# Design review: a helical minibinder against a bacterial MOSC domain-containing protein

Target, a bacterial MOSC domain-containing protein or one domain of it: MSGTITNIFIKSAVGGAMQPVNLAQALANKGLEGDANIGKRRRQVLLIEHETITEWGLAPGTVRENVTVRNLALAGLPEGTRLQVGSAVLEVTGDCAPCEFMDQLAAGLRAKSAGRRGTLCRVVTGGTFAIGELVGLAASVAAAG

Starting binder, 90 residues: SEAEIAGLSPAKKREWRRLNRRKKRLLRRLSRLAARVGRLLEELARLQASGKASKAEIARVERKILRLERKQRRVVREIRRVQRQMKRLQ

Structure prediction before any mutation:
Amino acid sequence: MSGTITNIFIKSAVGGAMQPVNLAQALANKGLEGDANIGKRRRQVLLIEHETITEWGLAPGTVRENVTVRNLALAGLPEGTRLQVGSAVLEVTGDCAPCEFMDQLAAGLRAKSAGRRGTLCRVVTGGTFAIGELVGLAASVAAAG
Amino acid sequence: SEAEIAGLSPAKKREWRRLNRRKKRLLRRLSRLAARVGRLLEELARLQASGKASKAEIARVERKILRLERKQRRVVREIRRVQRQMKRLQ
Repeated sequence: MSGTITNIFIKSAVGGAMQPVNLAQALANKGLEGDANIGKRRRQVLLIEHETITEWGLAPGTVRENVTVRNLALAGLPEGTRLQVGSAVLEVTGDCAPCEFMDQLAAGLRAKSAGRRGTLCRVVTGGTFAIGELVGLAASVAAAG
Repeated sequence: SEAEIAGLSPAKKREWRRLNRRKKRLLRRLSRLAARVGRLLEELARLQASGKASKAEIARVERKILRLERKQRRVVREIRRVQRQMKRLQ
């Protein structure tokens, strides 16, 4: 099953404003070129389901995600899951924990968004990705039981 | 950028600039397609929330979205082709 990228945002270094872009360059072990989170270890790229944003009555980019994806369940993916994102490969590092910021967006949203506030990833293989391109579970080494 | 091509012959600079203009047009087309998909996603959400839309009506909107997403992917392939051509001039 493959999802589709609906939106891409780069976080500005000044003020942290989210800049919409059509195409992004992923740099292995660093993050997205131009993004304020570049160089972080586990929090390089933040993905969220477009359906979840819609459920909360928010516009894409409002929860400060880098990549908005439709038709792919991301919430609950275990750490280590690999995602093919355009020509890049990302690896899930965990859930993005909601904080007070979410309640500023809508009352009670911090609690409601637990486990669904976004999926943190690191870049394993550099590449590019664009609006309209596919996202899916990448071929990974099968875990031996 | 112009700095990336400063050492190229005049003929190669002209071709690079032609390709760069085409790339920019393709990026604008991609943005327009993304906006159309966005409006259809909003429509789909309204139809699903209303409880009054038929399965056929919902499916029709979904097919429109899928058609536009295929167009987006075609535009992305062309953008990548143009980028490769630009890189070969350098």

The site lay mostly on the target's strands (T4, T6, L23, R70, T128, A130, G132, E133, L134), with loop residues N22, N71 and I131 and helical residues H50 and T54. From the binder's first helix, L27 and L30 met target N22, A34 met target I131, and L41 met target T6, H50 and R70. From its second helix, E69 paired with target R70, while Q72, R73, V76 and R80 lined the target segment from T128 to L134.

All structures and binding outcomes here were predicted by computer, not measured.

## Trial 1: E69D+Q72M

E69D+Q72M ranked far lower than the starting design. Binder E69 had rested against target T4 and formed a salt bridge with target R70, while binder Q72 lay against target I131 and G132. The variant could not be placed reliably. Aspartate keeps the charge but shortens the reach, and methionine removes a polar amide, so either could have been responsible.

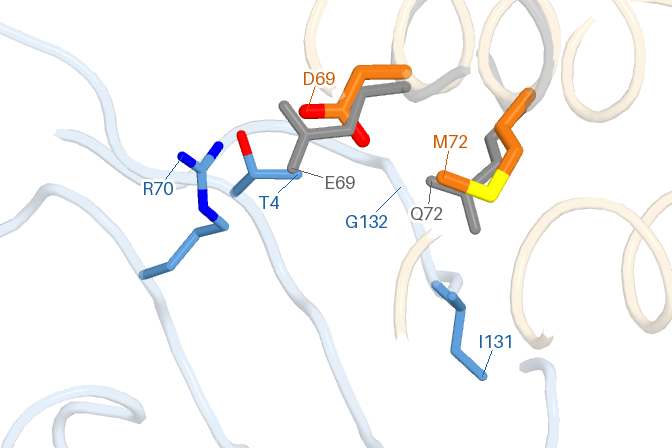
E69D+Q72M is laid onto the earlier pose, with old side chains in gray, new ones in orange and target T4, R70, I131 and G132 in blue. In every panel, a dashed line is a polar contact in that particular model; the text counts only contacts that most of the models share.

## Trial 2: S31G

S31G came out ahead in the prediction and became the current lead. Serine and glycine at this first-helix position both only grazed target N22, but binder L27 gained contact with target L23. Glycine usually costs helix stability, yet here losing the side chain may have let the helix settle closer to the target.

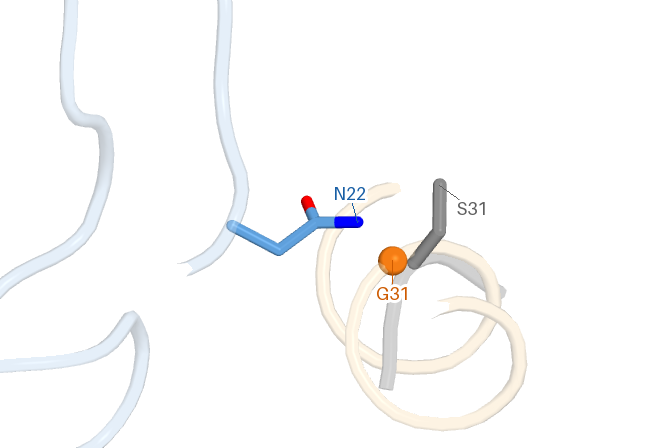
S31G is shown beside target N22.

## Trial 3: E78R+R80H

E78R+R80H was predicted to improve binding, and both substitutions were carried forward. Binder position 78, on the second helix, had no lasting target contact in either form. Binder R80 had hydrogen-bonded to the backbone and side chain of target T128 and formed a salt bridge with target E133, whereas histidine only brushed them. These contacts did not explain the gain.

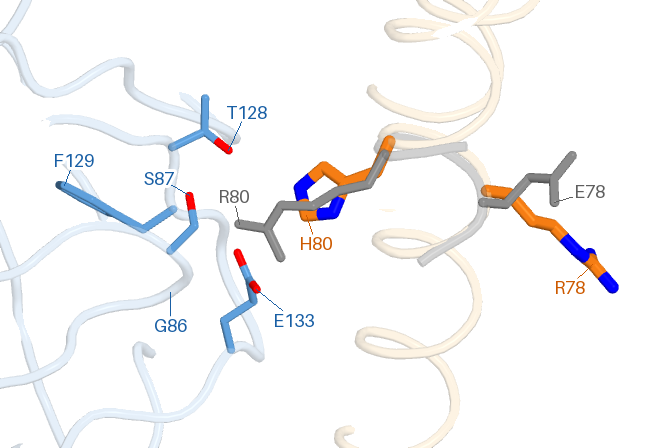
E78R+R80H is shown with target T128, F129 and E133.

## Trial 4: E62T+E69R

E62T+E69R fell far behind the current lead in the prediction. Both second-helix glutamates had formed salt bridges with target R70, and the variant had no dependable pose. Removing both negative charges and putting a positive one beside that arginine probably turned attraction into repulsion, though each substitution's share was unknown.

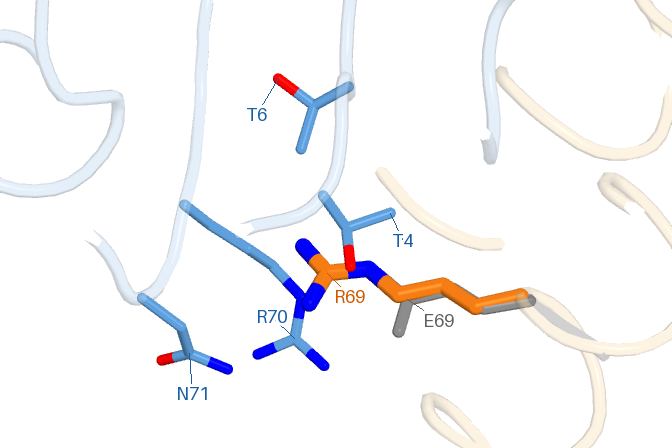
E69R is overlaid on the earlier pose near target T4, T6, R70 and N71.

## Trial 5: A45I

A45I was predicted to impair binding severely. The alanine on the binder's first helix had scarcely reached target T54, while isoleucine packed against it. The added contact brought no benefit, possibly because the bulky, branched side chain strained the fit nearby.

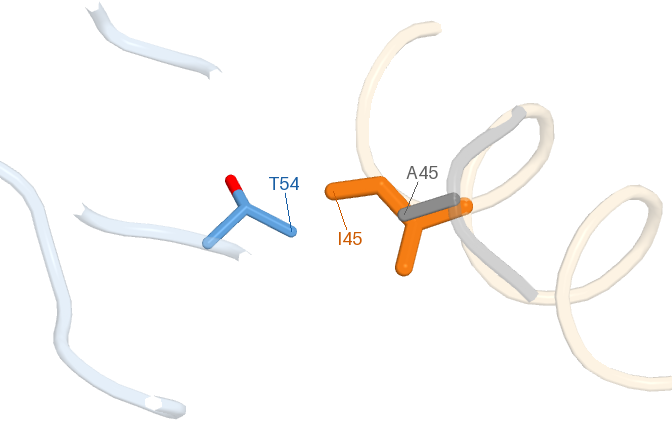
A45I is shown next to target T54.

## Trial 6: Q72Y

With Q72Y, the design ranked far lower. The binder's glutamine had fitted against target I131 and G132, and tyrosine left the binding pose uncertain. Packing against a glycine means approaching the backbone closely, which may have left no room for a rigid ring.

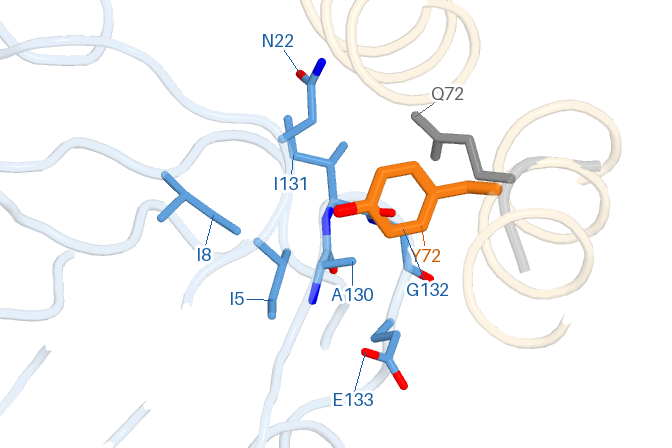
Q72Y is superimposed on the earlier pose among target residues including N22, I131 and G132.

## Trial 7: R88A

R88A left the ranking essentially unchanged and was not kept. Near the end of the binder's second helix, neither arginine nor alanine made steady contact with the target, consistent with a side chain that contributed little.

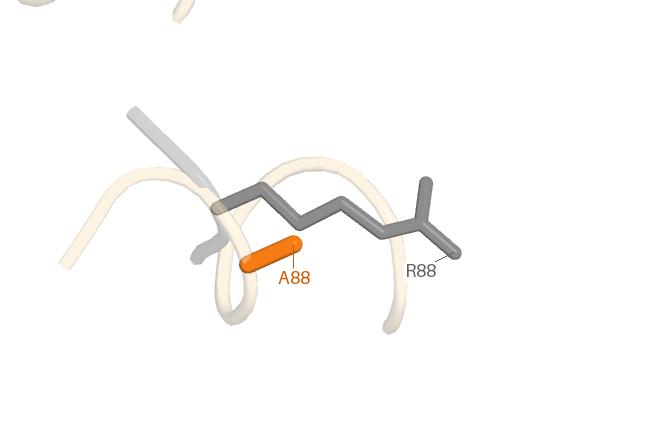
R88A is shown with no target residue near enough to draw.

## Trial 8: Q83M+Q85K

Q83M+Q85K ranked higher and joined the current lead. On the binder's second helix, Q83 had lightly touched target L23, and methionine brushed both L23 and target T128. Binder position 85 had no steady contact before or after. A flexible, nonpolar side chain may have suited this edge of the site, but the lysine's added charge could also have mattered.

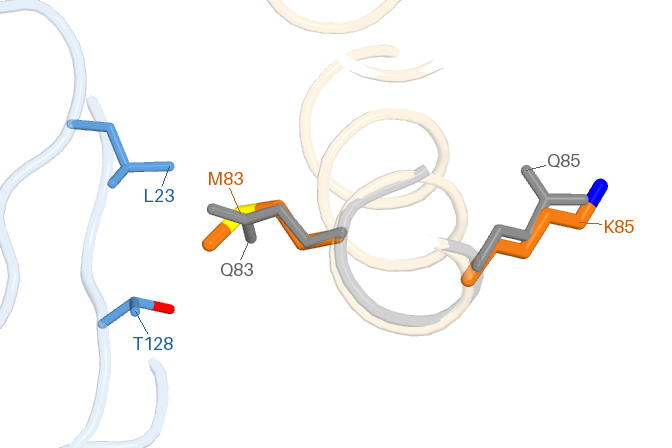
Q83M+Q85K is shown with target L23 and T128.

## Trial 9: K13R+L27M

K13R+L27M came out about level with the current lead and was not retained. Binder position 13 did not engage the target in either form. Binder M27 preserved the leucine's backbone hydrogen bond to target N22 and its contact with target L23, and added packing against N22. A backbone bond needs no particular side chain, which may explain why a similar hydrophobic residue served equally well.

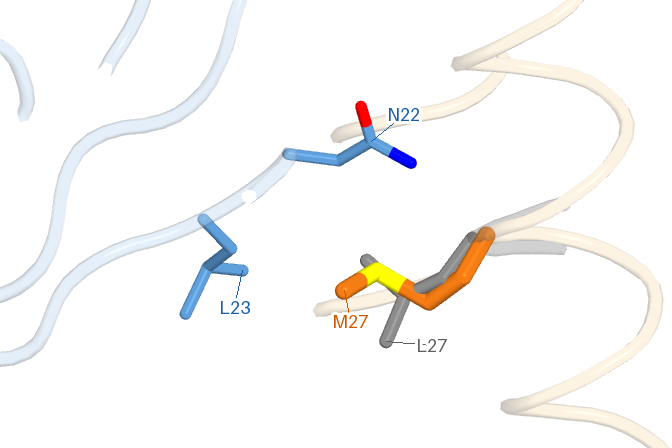
L27M is shown against target N22 and L23.

## Trial 10: G31N+R73L

G31N+R73L ranked far lower. Binder G31 had skimmed target N22, and binder R73 had hydrogen-bonded to the backbone of target G132 while lying against target G132 and L134. No reliable pose emerged. Leucine's side chain cannot form that bond, and asparagine added bulk where glycine had outranked serine, so both were plausible causes.

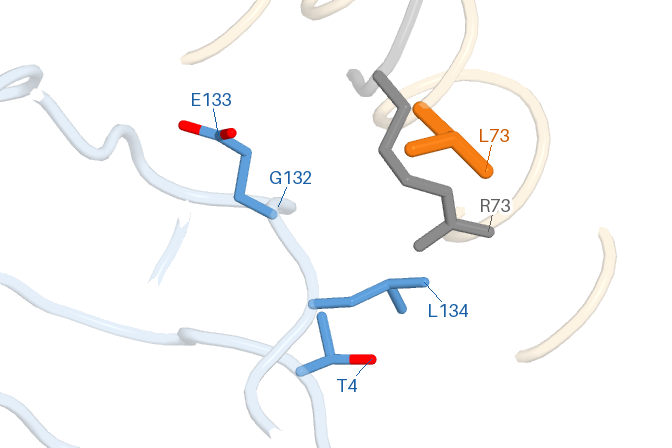
R73L is shown with target T4, G132, E133 and L134.

## Trial 11: H80R

H80R made no appreciable difference to predicted binding, so histidine stayed. In the current lead, binder H80 now hydrogen-bonded to target T128. Arginine bonded to both the side chain and backbone of that threonine and recovered the salt bridge with target E133. The cost of stripping water from these polar groups may have offset the extra bonds.

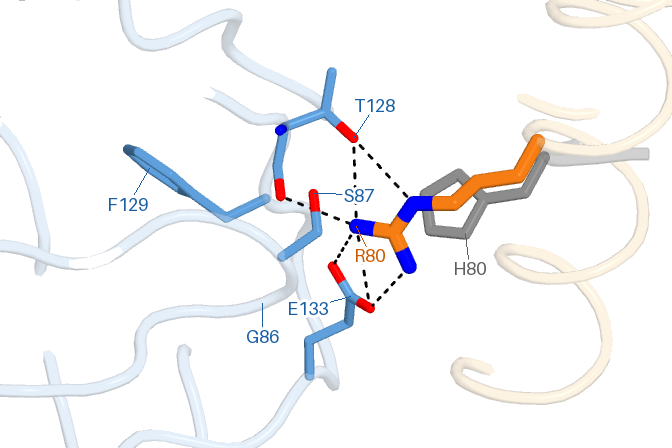
H80R is shown near target T128, F129 and E133.

## Trial 12: G31Y+E69L

The prediction put G31Y+E69L far behind. The variant had no well-defined placement on the target. Leucine could not reproduce binder E69's salt bridge with target R70, and tyrosine put a large ring where binder G31 had just reached target N22. Lost charge pairing, crowding or both could have accounted for the drop.

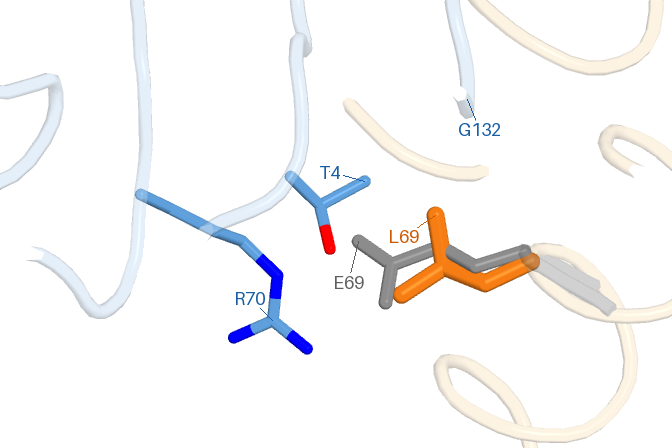
E69L is laid onto the earlier pose beside target T4, R70 and G132.

## Trial 13: A34M+E69Y

A34M+E69Y was predicted to impair binding greatly. Binder A34 had sat against target I131, and binder E69 against target T4 and R70, but the new pose was too uncertain to assign contacts. Methionine may have overfilled the alanine's space, while tyrosine removed the charge facing the arginine.

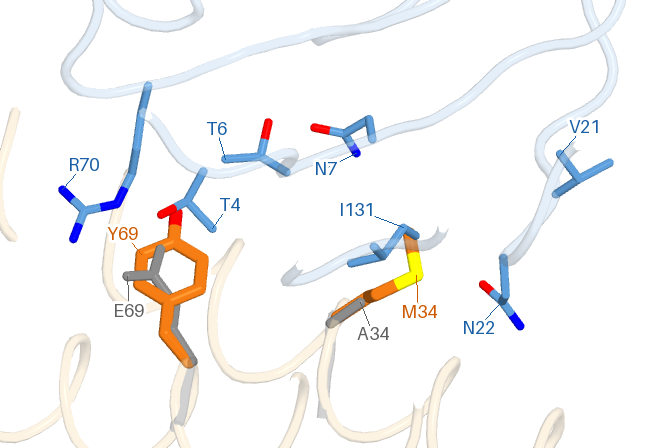
A34M+E69Y is overlaid on the earlier pose with target residues including T4, N22, R70 and I131.

## Trial 14: K24R+A49R

K24R+A49R ranked about the same, and the current lead stood. On the first helix, binder position 24 had no steady contact with either residue, and position 49 gained only a glancing touch on target T54. Both seemed too peripheral to matter much.

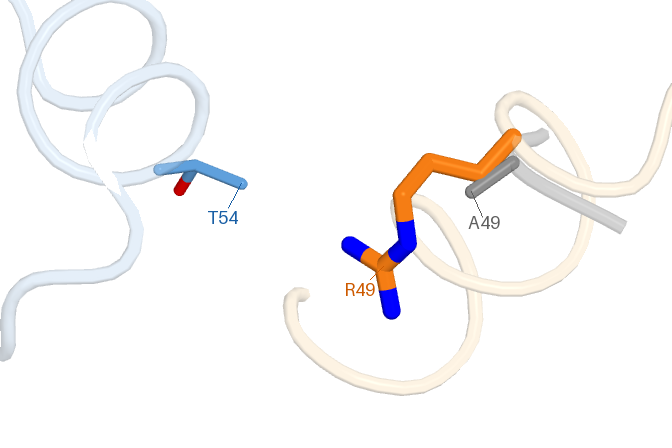
A49R is shown near target T54.

## Trial 15: Q72I

Q72I came out far behind in the prediction. Isoleucine kept the glutamine's contact with target G132 but lost target I131, and binder L27 lost its backbone hydrogen bond to target N22. Branching close to the backbone may have shifted the binder enough to disturb its other helix.

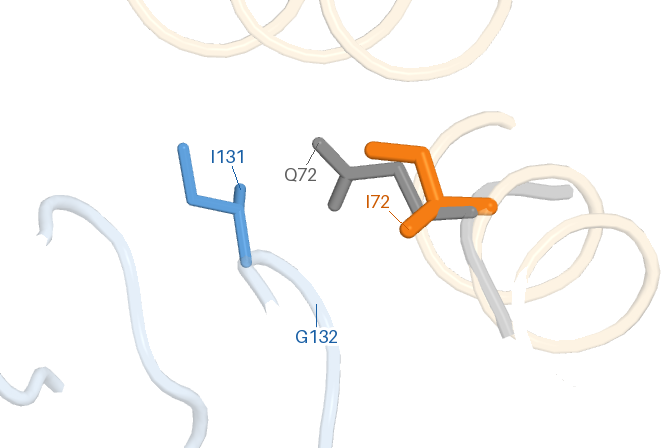
Q72I is shown with target I131 and G132.

## Trial 16: A34F+L41Y

A34F+L41Y ranked far below the current lead. Binder A34 had contacted target I131, and binder L41 had nestled against target T6, H50 and R70. With aromatic rings at both positions, the binder could not be positioned with confidence. One or both were probably too large for this face of the first helix.

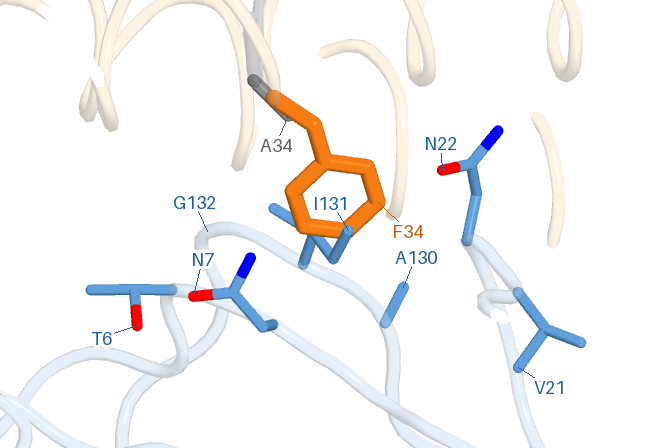
A34F is superimposed on the earlier pose near target residues including V21, N22 and I131.

## Trial 17: I65D

I65D sharply impaired predicted binding. The second-helix isoleucine had only grazed target R70, and aspartate formed a salt bridge with it. However, binder L41, E69 and Q72 lost their packing against target T6, T4 and I131, respectively. The new ion pair may have drawn the interface out of alignment, and aspartate is also a poor helix former.

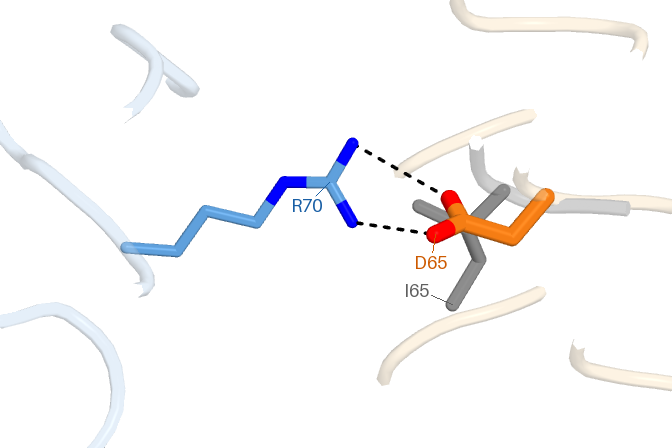
I65D is shown beside target R70.

## The highest-ranked design

The best design, from trial 8, carried S31G+E78R+R80H+Q83M+Q85K. It ranked far higher than the start, and its interface was predicted with confidence.

Final binder: SEAEIAGLSPAKKREWRRLNRRKKRLLRRLGRLAARVGRLLEELARLQASGKASKAEIARVERKILRLERKQRRVVRRIHRVMRKMKRLQ

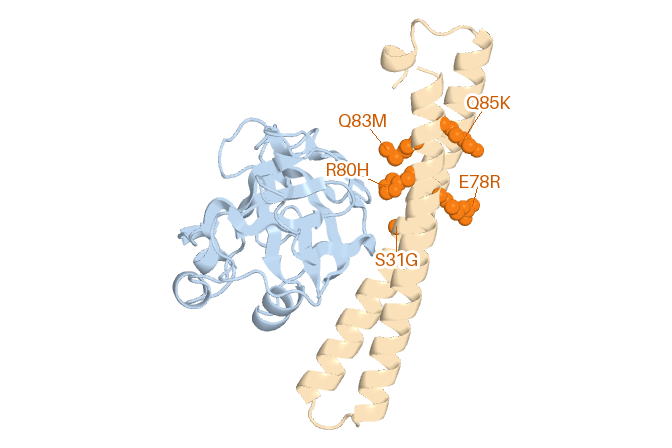
The final complex is shown with the target in pale blue, the binder in pale orange and side chains that differ from the start as orange spheres.

## What this target wants from a binder

On the binder's second helix, the predictions favored E62 and E69 facing target R70, Q72 against target I131 and G132, and R73 bonding to the target backbone at G132. The evidence was clearest for binder Q72, where tyrosine and isoleucine each ranked far lower alone. Every variant that replaced binder E62, E69 or R73 also ranked far lower, but always with a second substitution. Binder position 80 accepted histidine or arginine.

On the first helix, the predictions favored small binder residues at G31 and A45, and probably A34, with leucine or methionine at 27 and probably leucine at 41. Binder L30 and V76 also packed against the target but were never varied. At the margins, binder R78, M83 and K85 arrived in favorable pairs, without individual proof of benefit.

The predictions argued against extra bulk at the closely fitted positions, against removing the acids facing target R70, and against aspartate at binder position 65. They favored preserving the fit of both helices over adding a single contact.